# Residue replacements in a nanobody against a bacterial acylphosphatase

The target was a bacterial acylphosphatase: MVTCVRCLIAGRVQGVWFRASTKEKAMELGVRGWVRNLPDGRVEALLQGEAEAVEALKKWLWRGPTLAQVVDVQSEMVEIPEIQMFEVR

The starting nanobody, numbered sequentially rather than by an antibody scheme: EVQLVESGGGLVQAGDSLRLSCTASGRTLSNAIVAWFRQAPGKEREFVSVINVRYDVTDYADSVRGRFSISADSAKNTVYLQMNSLKPEDTAVYYCAVVYRPLRGSYFSRSAYDHWGQGTQVTVSS

All structures and binding changes described here were predicted by computation, not observed in experiments.

## 1. Arginine in place of Gly105

The starting nanobody served as the current lead. Its Gly105, in the CDR3 loop, only grazed target Glu24. With arginine in place of Gly105, predicted affinity was roughly maintained. The arginine found no lasting partner on the target, which probably explains why its charge added nothing. Glycine was kept.

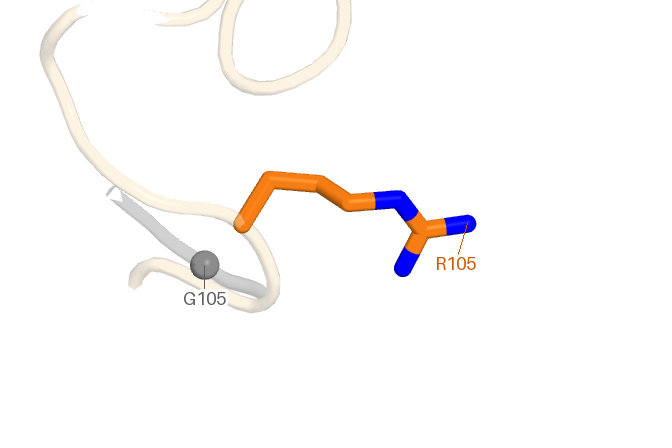
Arginine in place of binder Gly105, with no target residue near enough to draw; close-ups show old side chains in gray, new ones in orange and target residues in blue. Dashes in these pictures mark polar contacts in a single prediction; the text goes by what most predictions agree on, which may be fewer bonds.

## 2. Tryptophan in place of Tyr55

Binder Tyr55, in CDR2, lay against target Leu29, Gly30 and Glu50 and made a backbone hydrogen bond to Arg32. In the tryptophan variant, the modelled hold on the target was weaker than the current lead's. No reliable binding arrangement emerged, but the larger ring may have been hard to accommodate. Tyrosine stayed.

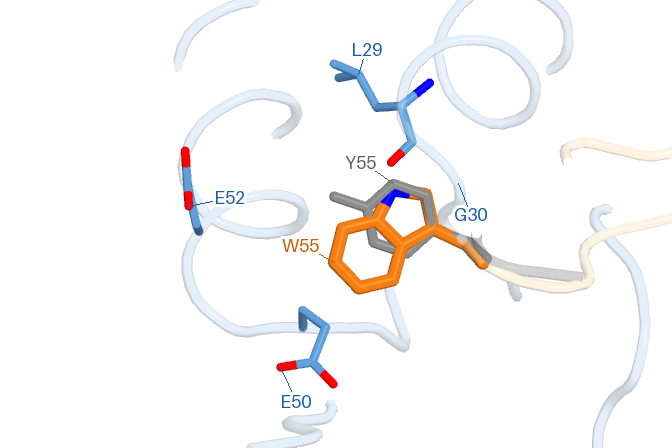
Tryptophan in place of binder Tyr55, with target Leu29, Gly30, Glu50 and Glu52.

## 3. Tryptophan in place of Asp59, isoleucine in place of Leu103

Asp59, in CDR2, formed a salt bridge with target Lys23. Leu103, in CDR3, rested on target Glu28 and made a backbone hydrogen bond to it. The binder with both replacements was expected to bind less avidly than the current lead and was dropped. Its placement was uncertain. Either the lost charge pair or isoleucine's branching beside the backbone could have been responsible.

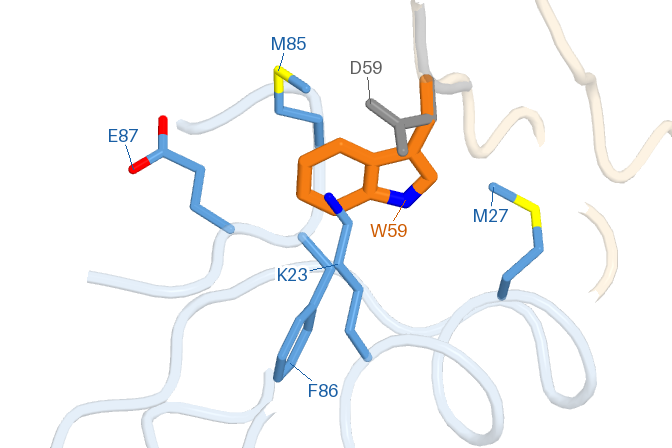
Tryptophan in place of binder Asp59, overlaid on the earlier pose, with target Lys23, Met27, Met85, Phe86 and Glu87.

## 4. Leucine in place of Ile33, tryptophan in place of Asp59

Ile33, in CDR1, lightly brushed target Met27 and Glu28, while binder Asp59 paired with target Lys23. The design bearing both replacements was predicted to stick far worse than the current lead and was discarded. It gave no dependable contacts. Sharing tryptophan 59 with design 3 cast suspicion on the loss of the salt bridge, although that replacement was never tested alone.

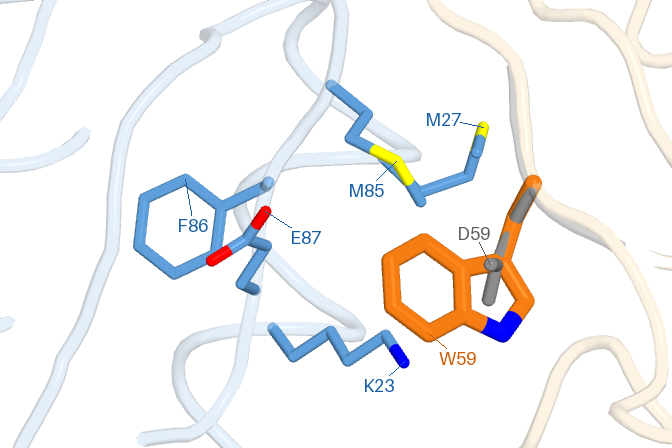
Tryptophan in place of binder Asp59, superimposed on the earlier pose, near target Lys23, Met27, Met85, Phe86 and Glu87.

## 5. Glutamate in place of Asp59, alanine in place of Ser106

This design altered two polar contacts: the salt bridge from binder Asp59 to target Lys23, and a hydrogen bond from Ser106, in CDR3, to target Glu24. Relative to the current lead, computed affinity was greatly lowered, and neither replacement was kept. The complex could not be modelled with confidence. Glutamate preserved the charge but lengthened the side chain, and alanine removed a hydroxyl, so either could have spoiled a contact.

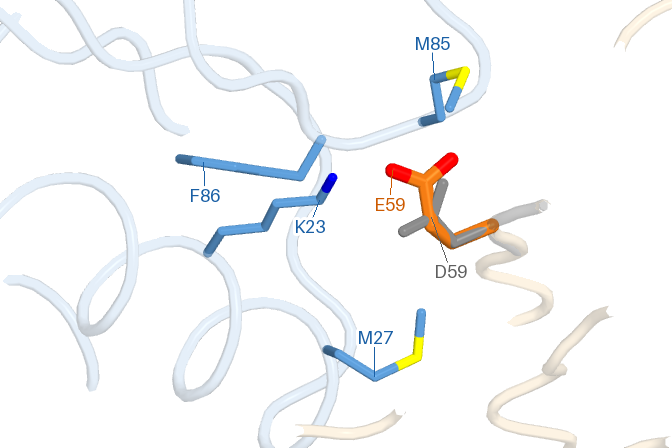
Glutamate in place of binder Asp59, overlaid on the earlier pose, with target Lys23, Met27, Met85 and Phe86.

## 6. Methionine in place of Ser106

Here only binder Ser106, the hydrogen-bond partner of target Glu24, changed. Methionine in its place sharply reduced predicted binding, and the current lead stood. No trustworthy structure resulted. Methionine is longer than serine and cannot donate the same hydrogen bond, which suggested that the position needed small size, a hydroxyl or both.

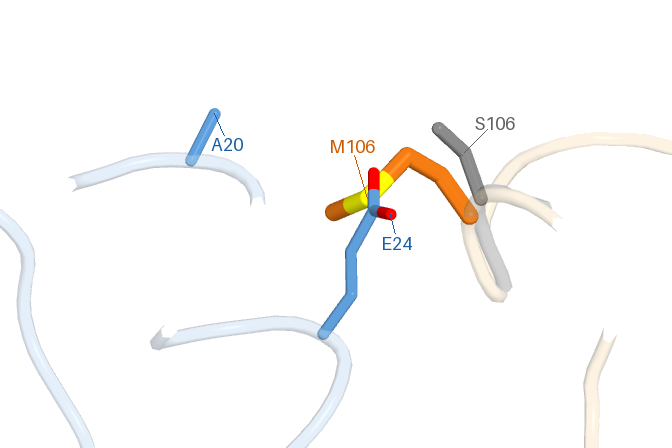
Methionine in place of binder Ser106, overlaid on the earlier pose, with target Ala20 and Glu24.

## 7. Tyrosine in place of Arg54, arginine in place of Ser106

Arg54, in CDR2, had no persistent contact with the target, whereas binder Ser106 bonded to target Glu24. Following both replacements, predicted affinity fell far below the current lead's, and neither was retained. The binder's position was unresolved. Arginine can pair with glutamate in principle, but it may have been too long for serine's place. An effect of tyrosine 54 could not be excluded.

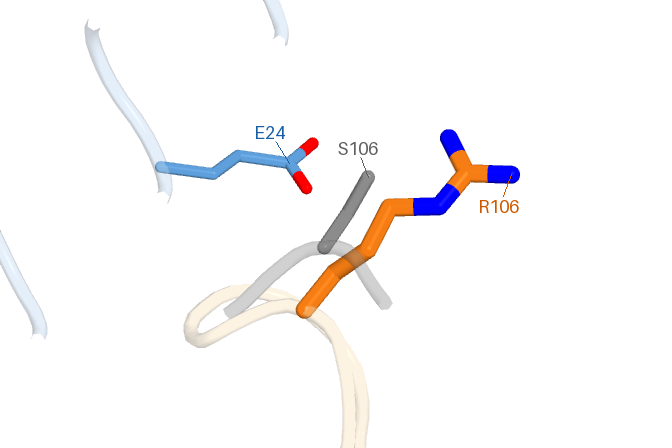
Arginine in place of binder Ser106, with target Glu24.

## 8. Aspartate in place of Val57

Val57, in CDR2, nestled against target Met27, Gly30 and Arg32. In the aspartate variant, the computed hold on the target was much weaker than the current lead's, so valine remained. There was no convincing model of the complex. Despite the nearby arginine, stripping water from a carboxylate beside the target's methionine probably cost more than any charge attraction repaid.

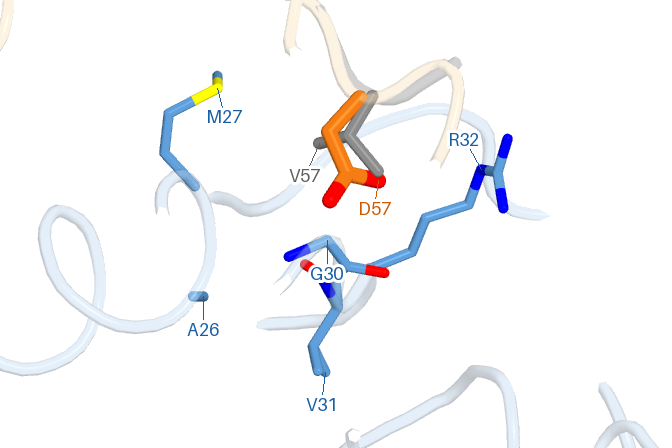
Aspartate in place of binder Val57, overlaid on the earlier pose, with target Ala26, Met27, Gly30, Val31 and Arg32.

## 9. Aspartate in place of Ser106

Binder Ser106 hydrogen-bonded to target Glu24 in the current lead. The binder with aspartate there was expected to bind far less avidly and was set aside. Its contacts could not be established. Repulsion from Glu24 was plausible, but the simplest reading of all the variants at this position was that each had lost serine's compact hydrogen-bond donor.

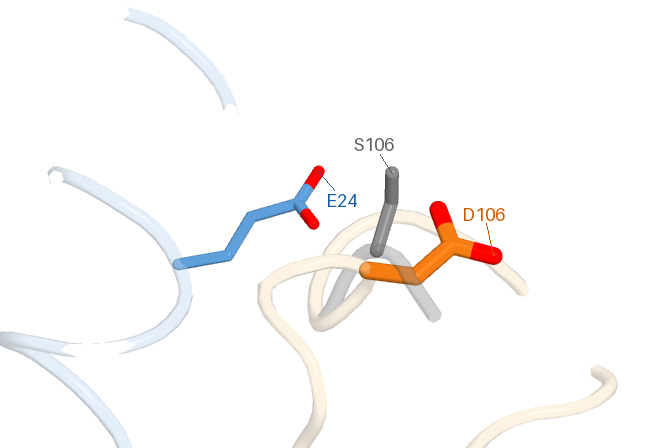
Aspartate in place of binder Ser106, overlaid on the earlier pose, with target Glu24.

## 10. Alanine in place of Tyr55, methionine in place of Val57

Binder Tyr55 touched target Leu29, Gly30 and Glu50, with a backbone hydrogen bond to Arg32. Binder Val57 met target Met27, Gly30 and Arg32. The design bearing both replacements was predicted to stick far better than the current lead, and it took over that role.

Alanine kept the Gly30 contact and the backbone bond, giving up Leu29 and Glu50. Methionine kept valine's partners and also reached target Val31, while binder Phe108 gained contact with target Glu24. A longer, flexible nonpolar chain may have fitted this surface more fully, and removing the ring may have let the loop settle. Neither replacement could be credited alone.

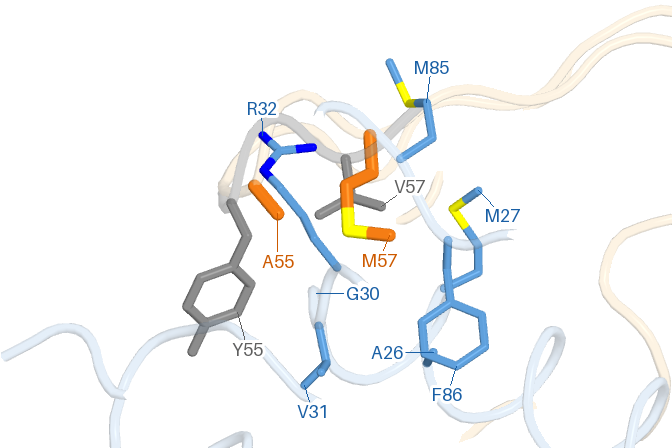
Alanine in place of binder Tyr55 and methionine in place of Val57, with target Met27, Gly30, Val31, Arg32 and their neighbors.

## 11. Aspartate in place of Thr58

Thr58, in CDR2, only skimmed target Met27 and Met85. With aspartate in its place, modelled affinity was lowered relative to the current lead, now design 10. Aspartate sat more firmly against Met85, but pressing a charge onto a nonpolar side chain was probably unfavorable. Threonine was retained.

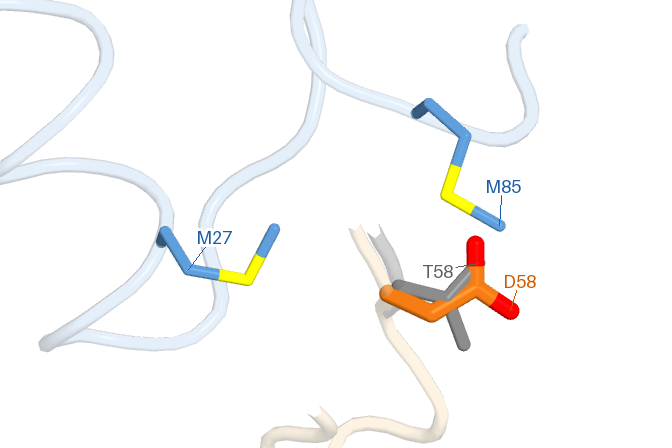
Aspartate in place of binder Thr58, with target Met27 and Met85.

## 12. Glutamine in place of Asn52, alanine in place of Asp56

In the current lead's CDR2, Asn52 hydrogen-bonded to the backbone of target Met27 and Glu28, and Asp56 made only glancing contact with target Arg32 and Met85. Together, the replacements reduced predicted binding and were not kept. Glutamine held the bond to Glu28 and touched target Gly30 but lost the bond to Met27, while alanine remained as peripheral as aspartate. The longer amide may have fitted the end of the target's helix less well, though removing an acid near Arg32 could also have mattered.

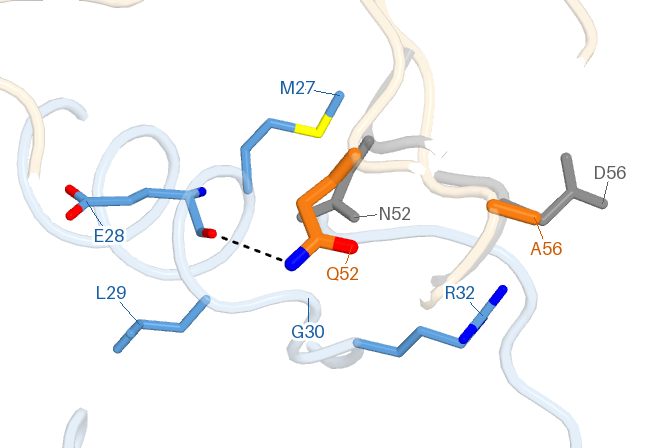
Glutamine in place of binder Asn52 and alanine in place of Asp56, with target Met27, Glu28, Leu29, Gly30 and Arg32.

## 13. Threonine in place of Ala55, aspartate in place of Tyr107

Binder Ala55 touched target Gly30 and made a backbone hydrogen bond to Arg32. Tyr107, in CDR3, leaned on target Glu24 and Met27. Following these replacements, predicted affinity decreased steeply, leaving the current lead in place. No reliable pose was found. Aspartate may have been ill suited to an acidic and a nonpolar neighbor, and branched threonine may have crowded Gly30.

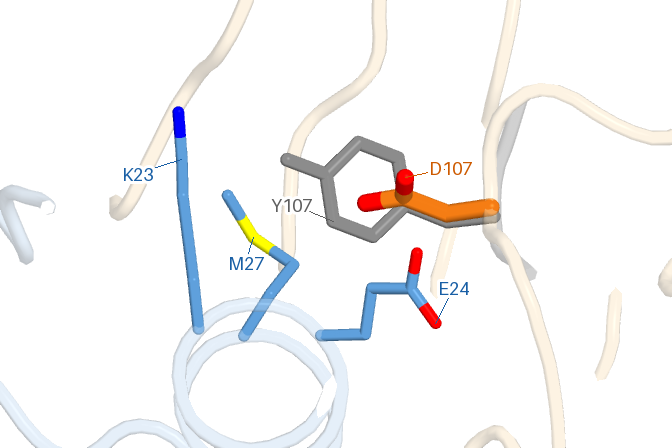
Aspartate in place of binder Tyr107, overlaid on the earlier pose, with target Lys23, Glu24 and Met27.

## 14. Glutamine in place of Asn52, threonine in place of Asp56

Binder Asn52 bonded to the target backbone at Met27 and Glu28, while binder Asp56 scarcely reached target Arg32 and Met85. In the doubly replaced variant, the modelled hold was much weaker than the current lead's, and the design was dropped. It differed from design 12 only at position 56, suggesting that threonine was tolerated less well than alanine alongside glutamine 52. The structure was too uncertain to show why.

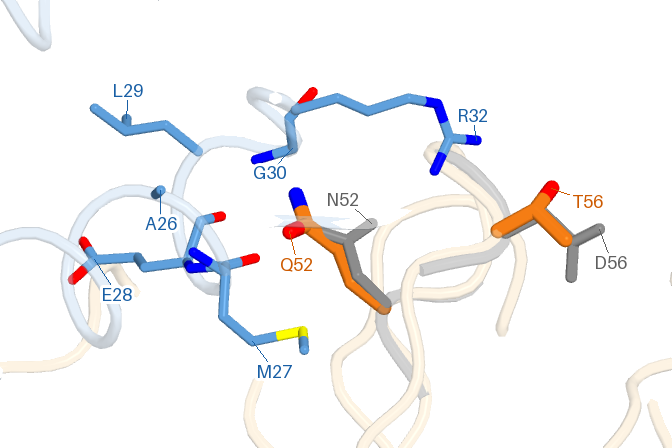
Glutamine in place of binder Asn52 and threonine in place of Asp56, overlaid on the earlier pose, with target Ala26 through Gly30 and Arg32.

## 15. Proline in place of Tyr107

Binder Tyr107 rested on Glu24 and Met27 of the target's helix. The binder with proline there was expected to bind more avidly than the current lead and succeeded it. Proline kept both partners, and new packing appeared elsewhere: binder Met57 against target Phe86, binder Ser106 against target Glu24, and binder Phe108 against target Lys23. The compact ring may have stiffened CDR3 and allowed a closer approach.

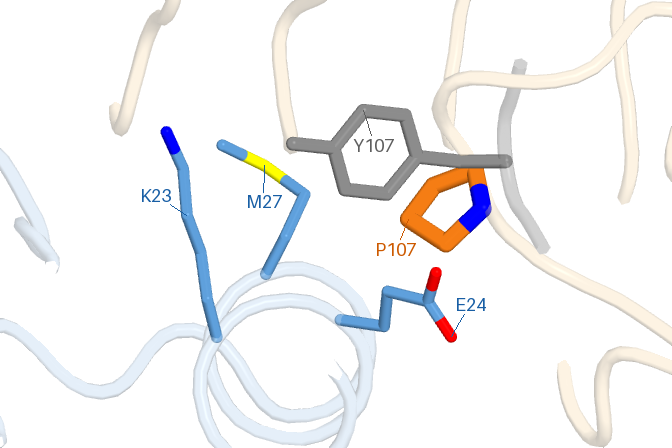
Proline in place of binder Tyr107, with target Lys23, Glu24 and Met27.

## 16. Glycine in place of Ala55

Binder Ala55 still touched target Gly30 and made its backbone bond to target Arg32. The design bearing glycine was predicted to stick far worse than the current lead, now design 15. The binder adopted a different pose, in which residue 55 had no stable contact. Removing the methyl group probably both cost packing and loosened the loop. Alanine stayed.

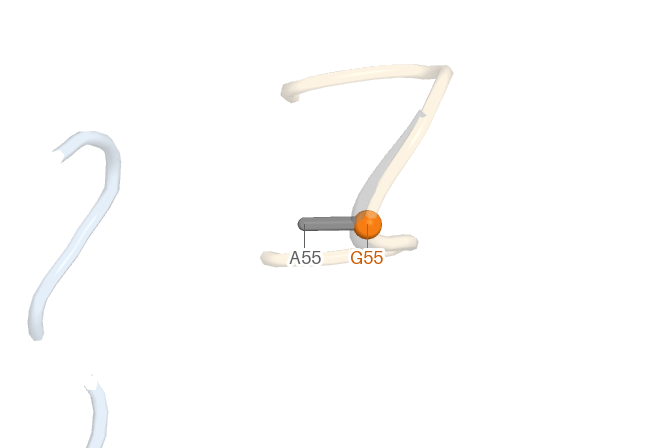
Glycine in place of binder Ala55, with the old binder overlaid on the new pose and no target residue near enough to draw.

## 17. Serine in place of Ala55

This replacement added a hydroxyl to binder Ala55, the partner of target Gly30 and Arg32. It reduced predicted binding relative to the current lead and was not adopted. Serine preserved both contacts, but neighboring binder Asp56 lost the backbone hydrogen bond to Arg32 that it made in design 15. The hydroxyl may have disturbed the local shape of the loop.

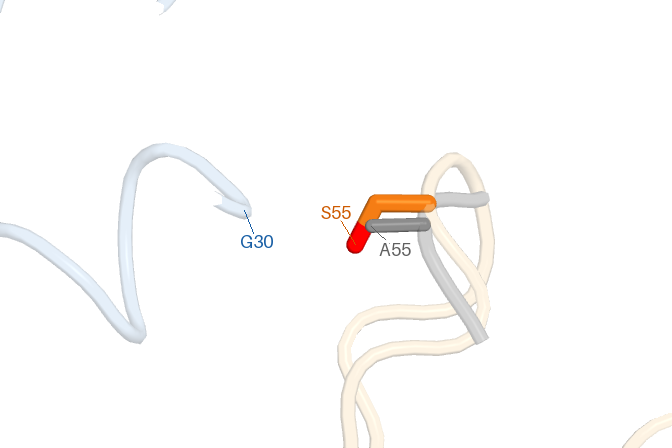
Serine in place of binder Ala55, with target Gly30.

## What the predictions favored

The best design overall was design 15, with alanine in place of Tyr55, methionine in place of Val57 and proline in place of Tyr107. It was predicted to bind far better than the starting nanobody, through a confidently modelled interface.

Its sequence was: EVQLVESGGGLVQAGDSLRLSCTASGRTLSNAIVAWFRQAPGKEREFVSVINVRADMTDYADSVRGRFSISADSAKNTVYLQMNSLKPEDTAVYYCAVVYRPLRGSPFSRSAYDHWGQGTQVTVSS

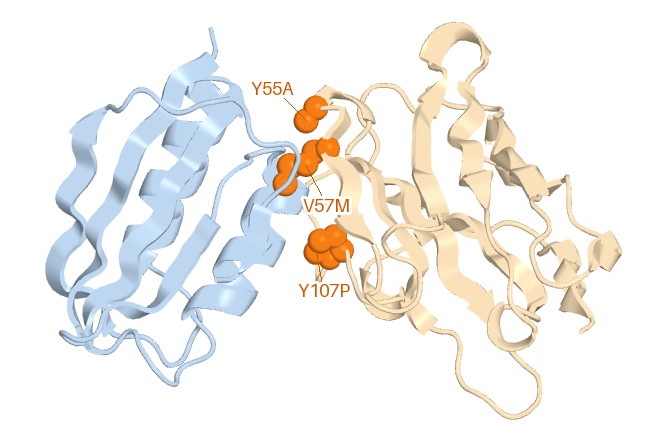
The final complex, with the target in pale blue, the binder in pale orange and the side chains that differ from the start as orange spheres.

The predictions favored nonpolar packing around target Met27, supplied by binder Val50, Met57, Pro107 and Phe108. Proline outperformed tyrosine at 107. Flexible methionine at 57, which also covered target Gly30, Val31, Arg32 and Phe86, was favored together with small, nonpolar alanine at 55.

They also favored keeping the binder's short polar side chains: Ser106 for target Glu24, Asn52 for the target backbone at Met27 and Glu28, and Asp59 for target Lys23. The evidence for Asn52 and Asp59 came only from paired replacements. Backbone hydrogen bonds joined binder Ala55 and Asp56 to target Arg32, and binder Leu103 to target Glu28, which binder Ile33 and Arg101 also touched.

The predictions argued against aspartate at binder positions 57, 58 and 106, methionine at 106, and tryptophan, glycine or serine at 55. Less directly, they argued against aspartate at 107 and larger side chains at 52 and 59.